Side-chain replacements in a minibinder against a Roseovarius HPt domain-containing protein

The target was an HPt domain-containing protein from Roseovarius.

Target sequence: MQAQDAFSAGLQKVRSRFLEQLPEQSAMIRDIWAQVQSAPDKPSPILPDIGRIAHRIAGTAATLGFPELGRLAATLEDAVTEAHDHPGGIAALTAPVTAMLQEMARAAETENQTETGAETGVQTKTGQA

Starting binder sequence: SPRERERRRVAPLVRAFFRLIERLLGVDFGSPAELERMVEGADELGLLPRLARLGEEYAARERRFRQ

The two are predicted to dock like this:
């Protein structure tokens, strides 16, 4: 096997696993955010868990072809750190959390439209390098 | 050769990044020989410096996160 094929196959394996994990990671963020919002005036010990999820995605997403998701993940990680350092400041998280969840859903939908055979999602070839 | 010395300098960083990705995402790239083919493929595509930078950026983010 040519070395370039080995690299491409390895990268595709990583991308597939990354996309496979997104629905559960999104559900975890939604659940944690709902719990944080239910007690907004108190420090939340589970708030850093959103930061940990965002951290992992921020570190890998651009490499795998999801640069906007990576940018939003980095923004969310930073926002969680700031909010955690200042109890009662979680209102600032609404926009970053919402944007992150929307982009995670978009990334997952793009893969599903390509693979499920949905007729309305005719893919273009513009992303071909 | 100068190219071989540059590759020897950067390739360990990329190898470490691939091993990190294996741990983070639960992927198995296979034997050490298979991993080396991936590194060689990245080199042939001109991607080693970029991948090394991405790995260094992740490591820096990891250090800040742990603090």
């Amino acid at each position: 096997m040519q070395a370039q094929d080995a690299f491409s196959a390895g990268l595709q394996k990583v991308r597939s696993r990354f996309l496979e994990q997104l629905p559960e990671q999104s559900a975890m963020i939604r659940d944690i955010w709902a719990q944080v919002q239910s007690a907004p005036d108190k420090p939340s010990p589970i708030l850093p868990d959103i930061g940990r999820i965002a951290h992992r995605i921020a570190g890998t997403a651009a490499t795998l072809g999801f640069p906007e998701l990576g940018r939003l993940a980095a923004t969310l990680e930073d926002a969680v750190t700031e909010a955690h350092d200042h109890p009662g400041g979680i209102a600032a998280l609404t926009a970053p959390v919402t944007a992150m969840l929307q982009e995670m859903a978009r990334a997952a939908e793009t893969e599903n439209q390509t693979e499920t055979g949905a007729e309305t999602g005719v893919q273009t070839k513009t992303g071909q390098a | 050769s100068p190219r071989e010395r540059e590759r020897r300098r950067v390739a360990p960083l990329v190898r470490a990044f691939f091993r990190l990705i294996e741990r983070l995402l639960g992927v198995d790239f296979g034997s050490p020989a298979e991993l080396e083919r991936m590194v060689e493929g990245a080199d042939e595509l001109g991607l080693l410096p970029r991948l090394a930078r991405l790995g260094e950026e992740y490591a820096a983010r990891e250090r800040r996160f742990r603090q």

All structures and binding outcomes here were estimated by computation, and none was measured.

We begin with Gly41Tyr, in the binder's second helix, where glycine had only grazed the target's Ala3, Gln4 and Phe7. Predicted target engagement was greatly reduced relative to the parent sequence, meaning the best design so far. The variant could not be placed reliably on the target, perhaps because there was no room for a ring.

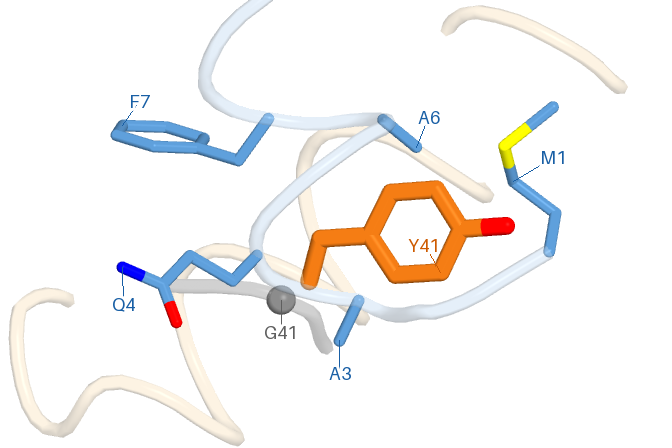
Gly41Tyr, with the old residue in gray, the new one in orange, and target Met1, Ala3, Gln4, Ala6 and Phe7 in blue. In every panel, a dashed line is a polar contact in that particular model; the description keeps to bonds found in a majority of the models.

The second trial paired Phe29His, in the binder's loop, with Arg61Asn, in its third helix. Phe29 had rested on target Gly10 and Val14, while Arg61 had touched target His55 and Ala58 and formed a salt bridge with Glu77. Predicted engagement waned sharply, and no dependable arrangement of the complex emerged. Losing the hydrophobic ring, the charge or both could have been responsible.

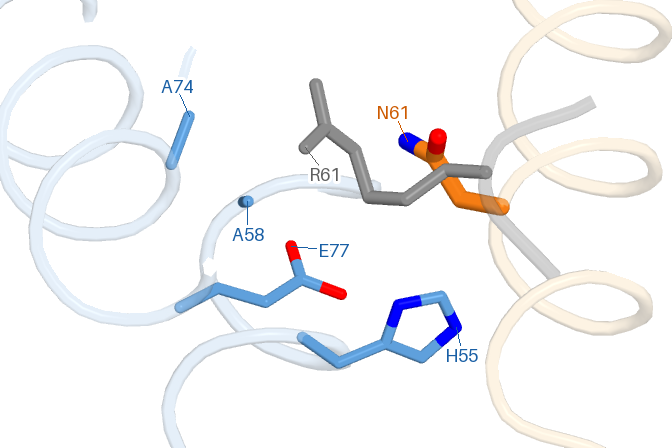
Arg61Asn, with target His55, Ala58, Ala74 and Glu77.

Next came Met38Tyr, at a second-helix position lying against target Ala6, Phe7 and Gly10. This binder was predicted to underperform the parent sequence by a wide margin. Tyrosine reached the same residues, so the contacts alone did not explain it, although a rigid ring may have fitted less well than flexible methionine.

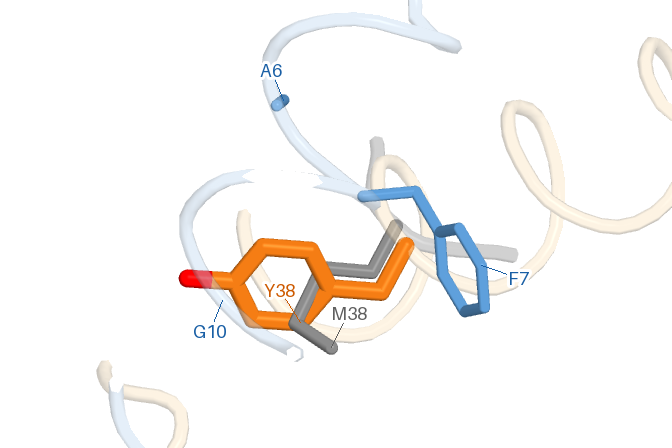
Met38Tyr, with target Ala6, Phe7 and Gly10.

Tyr58Phe removed the hydroxyl from a third-helix residue that had leaned on target His55 and Gly59. Computed engagement was comparable to that of the parent sequence, which was retained. Phenylalanine touched only Gly59, and binder Leu25 lost contact with target Val14. The hydroxyl apparently contributed little.

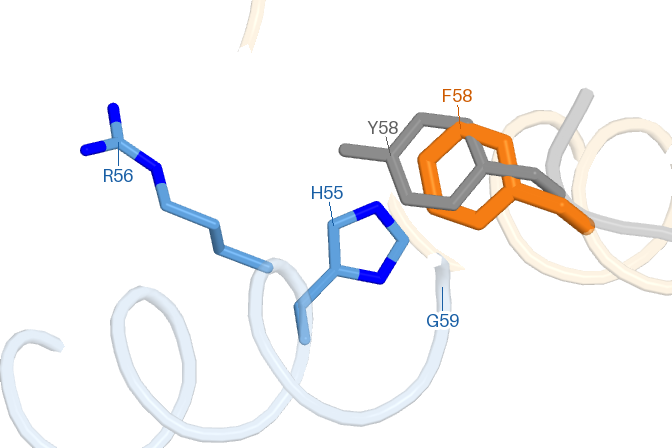
Tyr58Phe, with target His55, Arg56 and Gly59.

Arg37Lys exchanged one positive side chain for another in the second helix, where arginine had just brushed target Met1, Ala3 and Ala6. Predicted engagement persisted essentially unchanged, and arginine stayed. Lysine settled against Ala3 and Ala6, suggesting that a little more contact at this edge counted for little.

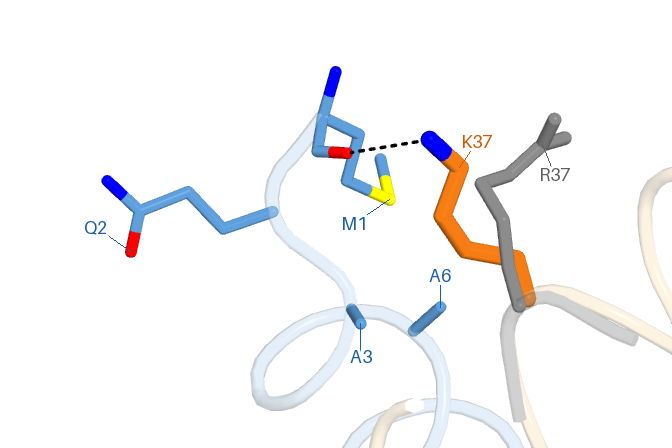
Arg37Lys, with target Met1, Gln2, Ala3 and Ala6.

The sixth trial combined Phe29Trp, enlarging the loop's ring over target Gly10 and Val14, with Arg37Pro at that same lightly touching edge. The binder carrying both was expected to bind less well than the parent sequence. Tryptophan kept the ring's partners, and proline skimmed target Ala3, Ala6 and Phe7, but binder Leu25, Met38 and Glu40 lost target Val14, Ala6 and Ala3, respectively. Proline may have disturbed the helix, or the larger ring may have displaced its neighbours.

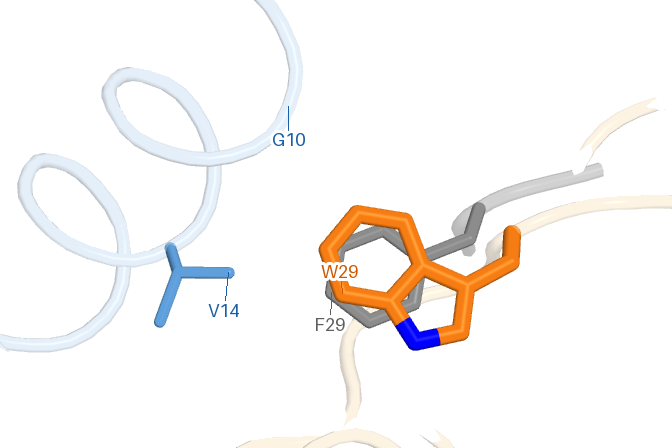
Phe29Trp, with target Gly10 and Val14.

Tyr58Asp and Glu62Thr came together in the third helix. Tyr58 had contacted target His55 and Gly59, and Glu62 had lain against His55 and hydrogen-bonded to it. The predicted effect was reduced engagement. Asp58 touched only Gly59, while Thr62 kept the hydrogen bond without the packing. A poorly accommodated charge at 58 or a looser fit at 62 could account for this.

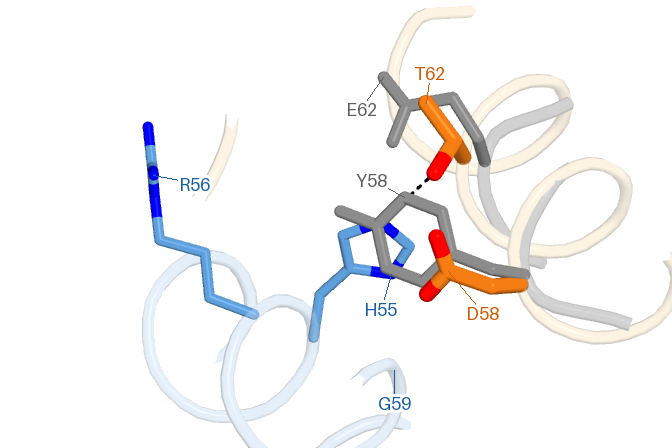
Tyr58Asp and Glu62Thr, with target His55, Arg56 and Gly59.

Glu62Asp shortened that same partner of target His55 by one carbon and kept its charge. Predicted engagement intensified, and this variant became the parent sequence. Aspartate preserved both the hydrogen bond and the packing, while binder Leu24 gained target Thr60 and binder Tyr58 gained target Ala58. The shorter acid probably let the surrounding surfaces sit closer together.

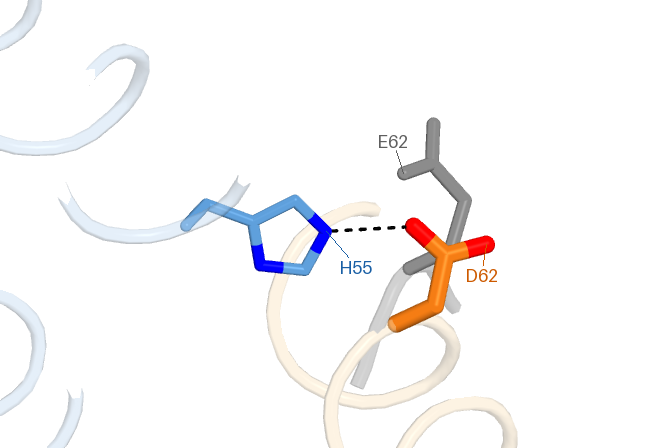
Glu62Asp, with target His55.

Asp62Tyr then put an aromatic ring in place of the acid bonded to target His55. This binder was predicted to underperform the new parent sequence. Tyrosine still lay against the histidine but made no hydrogen bond, and binder Arg61 lost its packing against target Glu77. Bulk seemed a poor substitute for a short polar link.

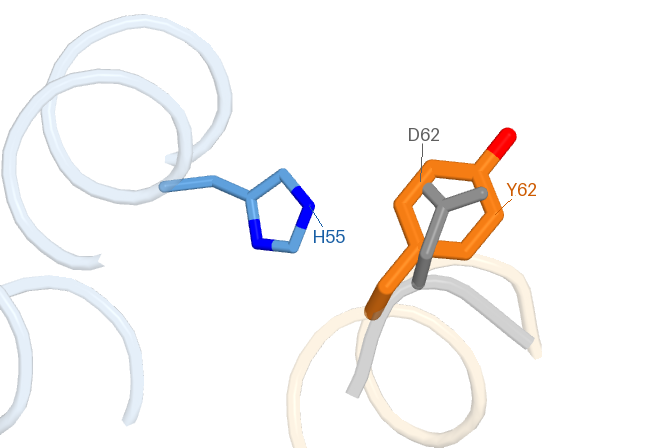
Asp62Tyr, with target His55.

Asp62Gln offered target His55 a longer, neutral amide instead of the aspartate. Modelled engagement was reduced relative to the parent sequence. Glutamine kept the hydrogen bond and packing, but the contacts that binder Leu24 and Tyr58 had gained with aspartate disappeared. Since glutamine is about as long as glutamate, this suggested that length mattered, possibly along with charge.

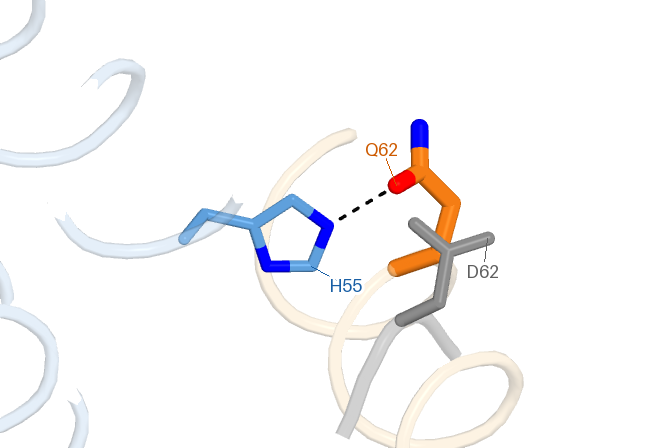
Asp62Gln, with target His55.

The eleventh trial joined Ala42Leu, at a second-helix residue resting on target Phe7, with Asp62Ser, at the partner of target His55. Predicted engagement fell steeply, and the binder had no trustworthy position on the target. Leucine may have crowded Phe7, or serine may have served His55 poorly, but neither replacement was tested alone.

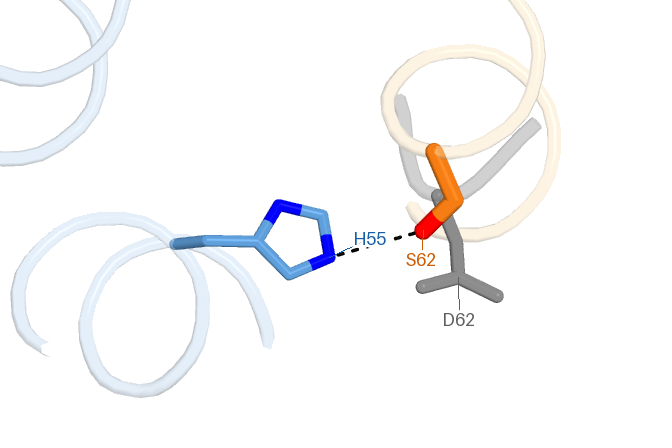
Asp62Ser, with target His55.

Tyr58Ala removed a third-helix ring that, in the current parent sequence, touched target His55, Ala58 and Gly59 and hydrogen-bonded to His55. The binder carrying it was predicted to outperform the parent sequence, and the replacement was carried forward with Asp62. Alanine touched only Gly59, and binder Leu25 lost target Val14, so the contacts did not explain the gain. Perhaps a small, uncharged, helix-favoring residue sat more comfortably against the surface at glycine.

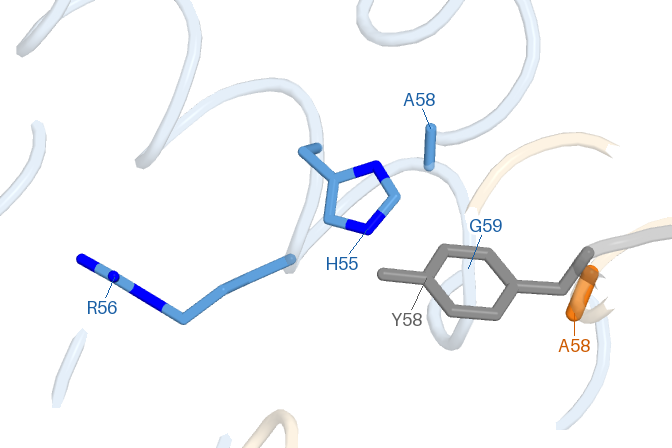
Tyr58Ala, with target His55, Arg56, Ala58 and Gly59.

Leu54His introduced a polar ring in the third helix, where leucine had met target Thr63. Computed engagement was comparable to that of the parent sequence, so leucine remained. Histidine lay against target Ala62 and hydrogen-bonded to Thr63, apparently an even trade for the original hydrophobic contact.

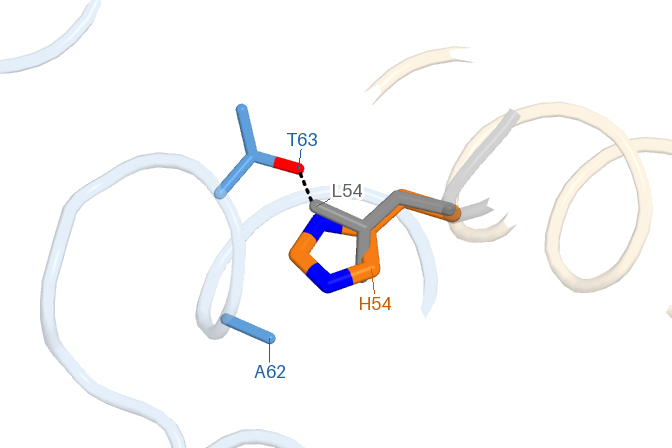
Leu54His, with target Ala62 and Thr63.

Ala42Gly and Ala58Glu then changed two binder alanines, the first against target Phe7 and the second against target Gly59. Predicted engagement waned drastically, leaving no reliable model of the complex. Glycine may have loosened the second helix and given up its contact, while glutamate may have forced a charge into a close fit. The trial could not separate these possibilities.

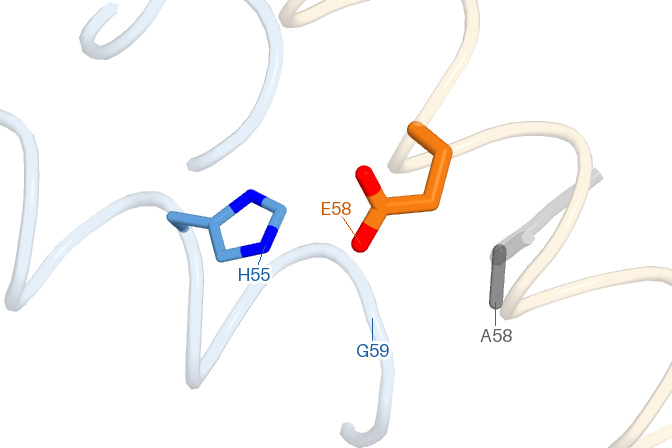
Ala58Glu laid onto the parent sequence's pose, with target His55 and Gly59.

Leu24Glu placed an acid in the first helix, where leucine had covered target Arg56, Gly59 and Thr60. This binder was predicted to fall far short of the parent sequence. Glutamate formed a salt bridge with Arg56 but gave up the leucine's packing. Binder Leu25 also lost target Thr60, though binder Val27 gained target Lys13. The new charge pair seemingly could not repay the loss of nonpolar coverage.

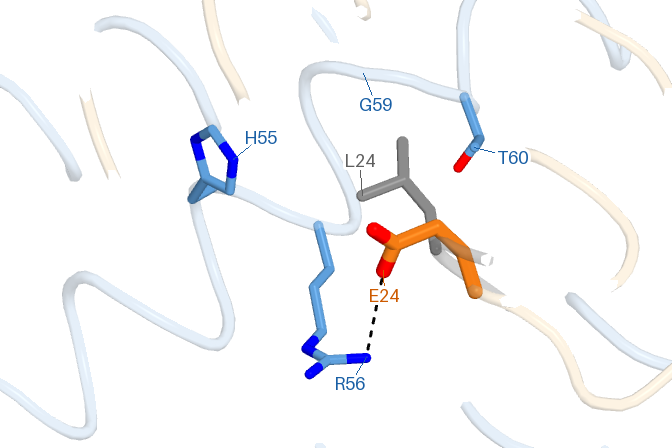
Leu24Glu, with target His55, Arg56, Gly59 and Thr60.

Phe65Ile, near the end of the third helix, replaced a ring that had spanned target Arg52 and His55. The predicted effect was lower engagement than with the parent sequence. Isoleucine reached only His55, and binder Leu24 lost target Gly59. The broad, flat ring was probably better suited to bridging both side chains.

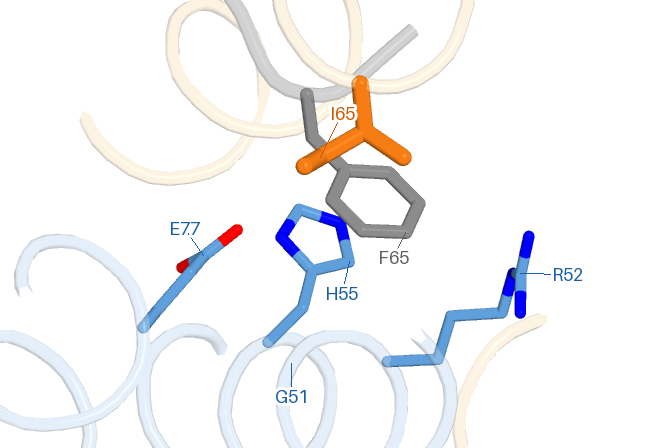
Phe65Ile, with target Gly51, Arg52, His55 and Glu77.

The next trial combined Phe17Asn, in the first helix, with Gly30Phe, in the loop. Phe17 had rested on target Thr63, whereas Gly30 had no consistent partner. Predicted engagement intensified, and both replacements were kept. Asn17 hydrogen-bonded to Thr63, and Phe30 covered target Gly10 and Val14. Binder Phe18, Ile21 and Leu25 gained target Leu11, Thr63 and Val14, respectively. In exchange, binder Asp28 lost its backbone hydrogen bond to target Lys13, and binder Phe29 and Met38 lost target Gly10 and Ala6, respectively. The new hydrogen bond, the added hydrophobic surface or both may have helped.

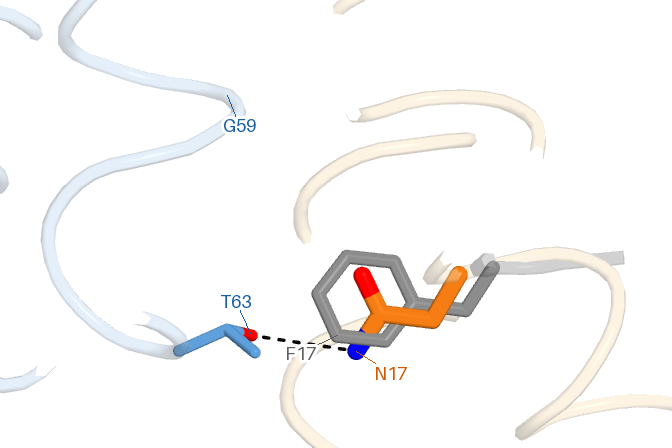
Phe17Asn, with target Gly59 and Thr63.

That variant was the best design overall. It carried Phe17Asn, Gly30Phe, Tyr58Ala and Glu62Asp, had a confidently modelled interface, and was predicted to bind far better than the starting binder.

Final binder sequence: SPRERERRRVAPLVRANFRLIERLLGVDFFSPAELERMVEGADELGLLPRLARLGEEAAARDRRFRQ

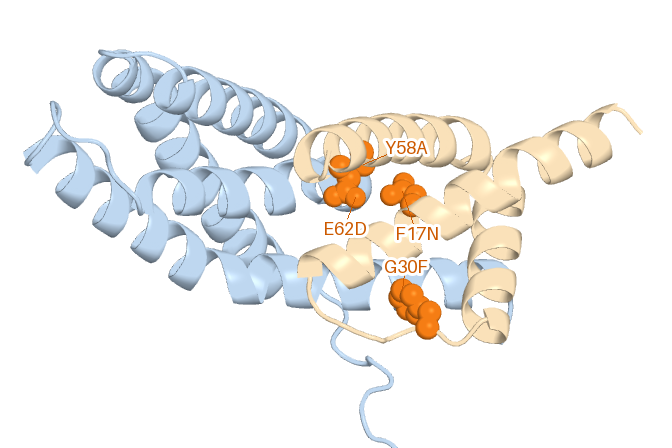
The whole final complex, with the target in pale blue, the binder in pale orange and the side chains that differ from the start as orange spheres.

So what did this target want from a binder? Along the target's first helix, the predictions favored hydrophobic coverage. Binder Phe18, Met38, Ala42, Leu45, Leu47 and Leu51 surrounded target Phe7, while binder Ile21, Leu25, Phe29 and Phe30 gathered over target Val14. Across the rest of the site, they favored a nonpolar leucine at binder position 24, a small alanine at 58, a short acid at 62 for target His55, and an aromatic ring at 65. Binder Arg61 supplied salt bridges to target Glu77 and Asp78, and Asn17 a hydrogen bond to target Thr63, although Asn17 and Phe30 were supported only as a pair. Binder position 37 tolerated lysine, and 54 tolerated histidine.

The predictions argued against tyrosine at binder positions 38, 41 and 62, glutamine at 62, isoleucine at 65, and an acid at 24, even one that made a salt bridge. With less certainty, because the replacements came in pairs, they also disfavored acids at 58, proline at 37, and departures from Phe29, Ala42 or Arg61.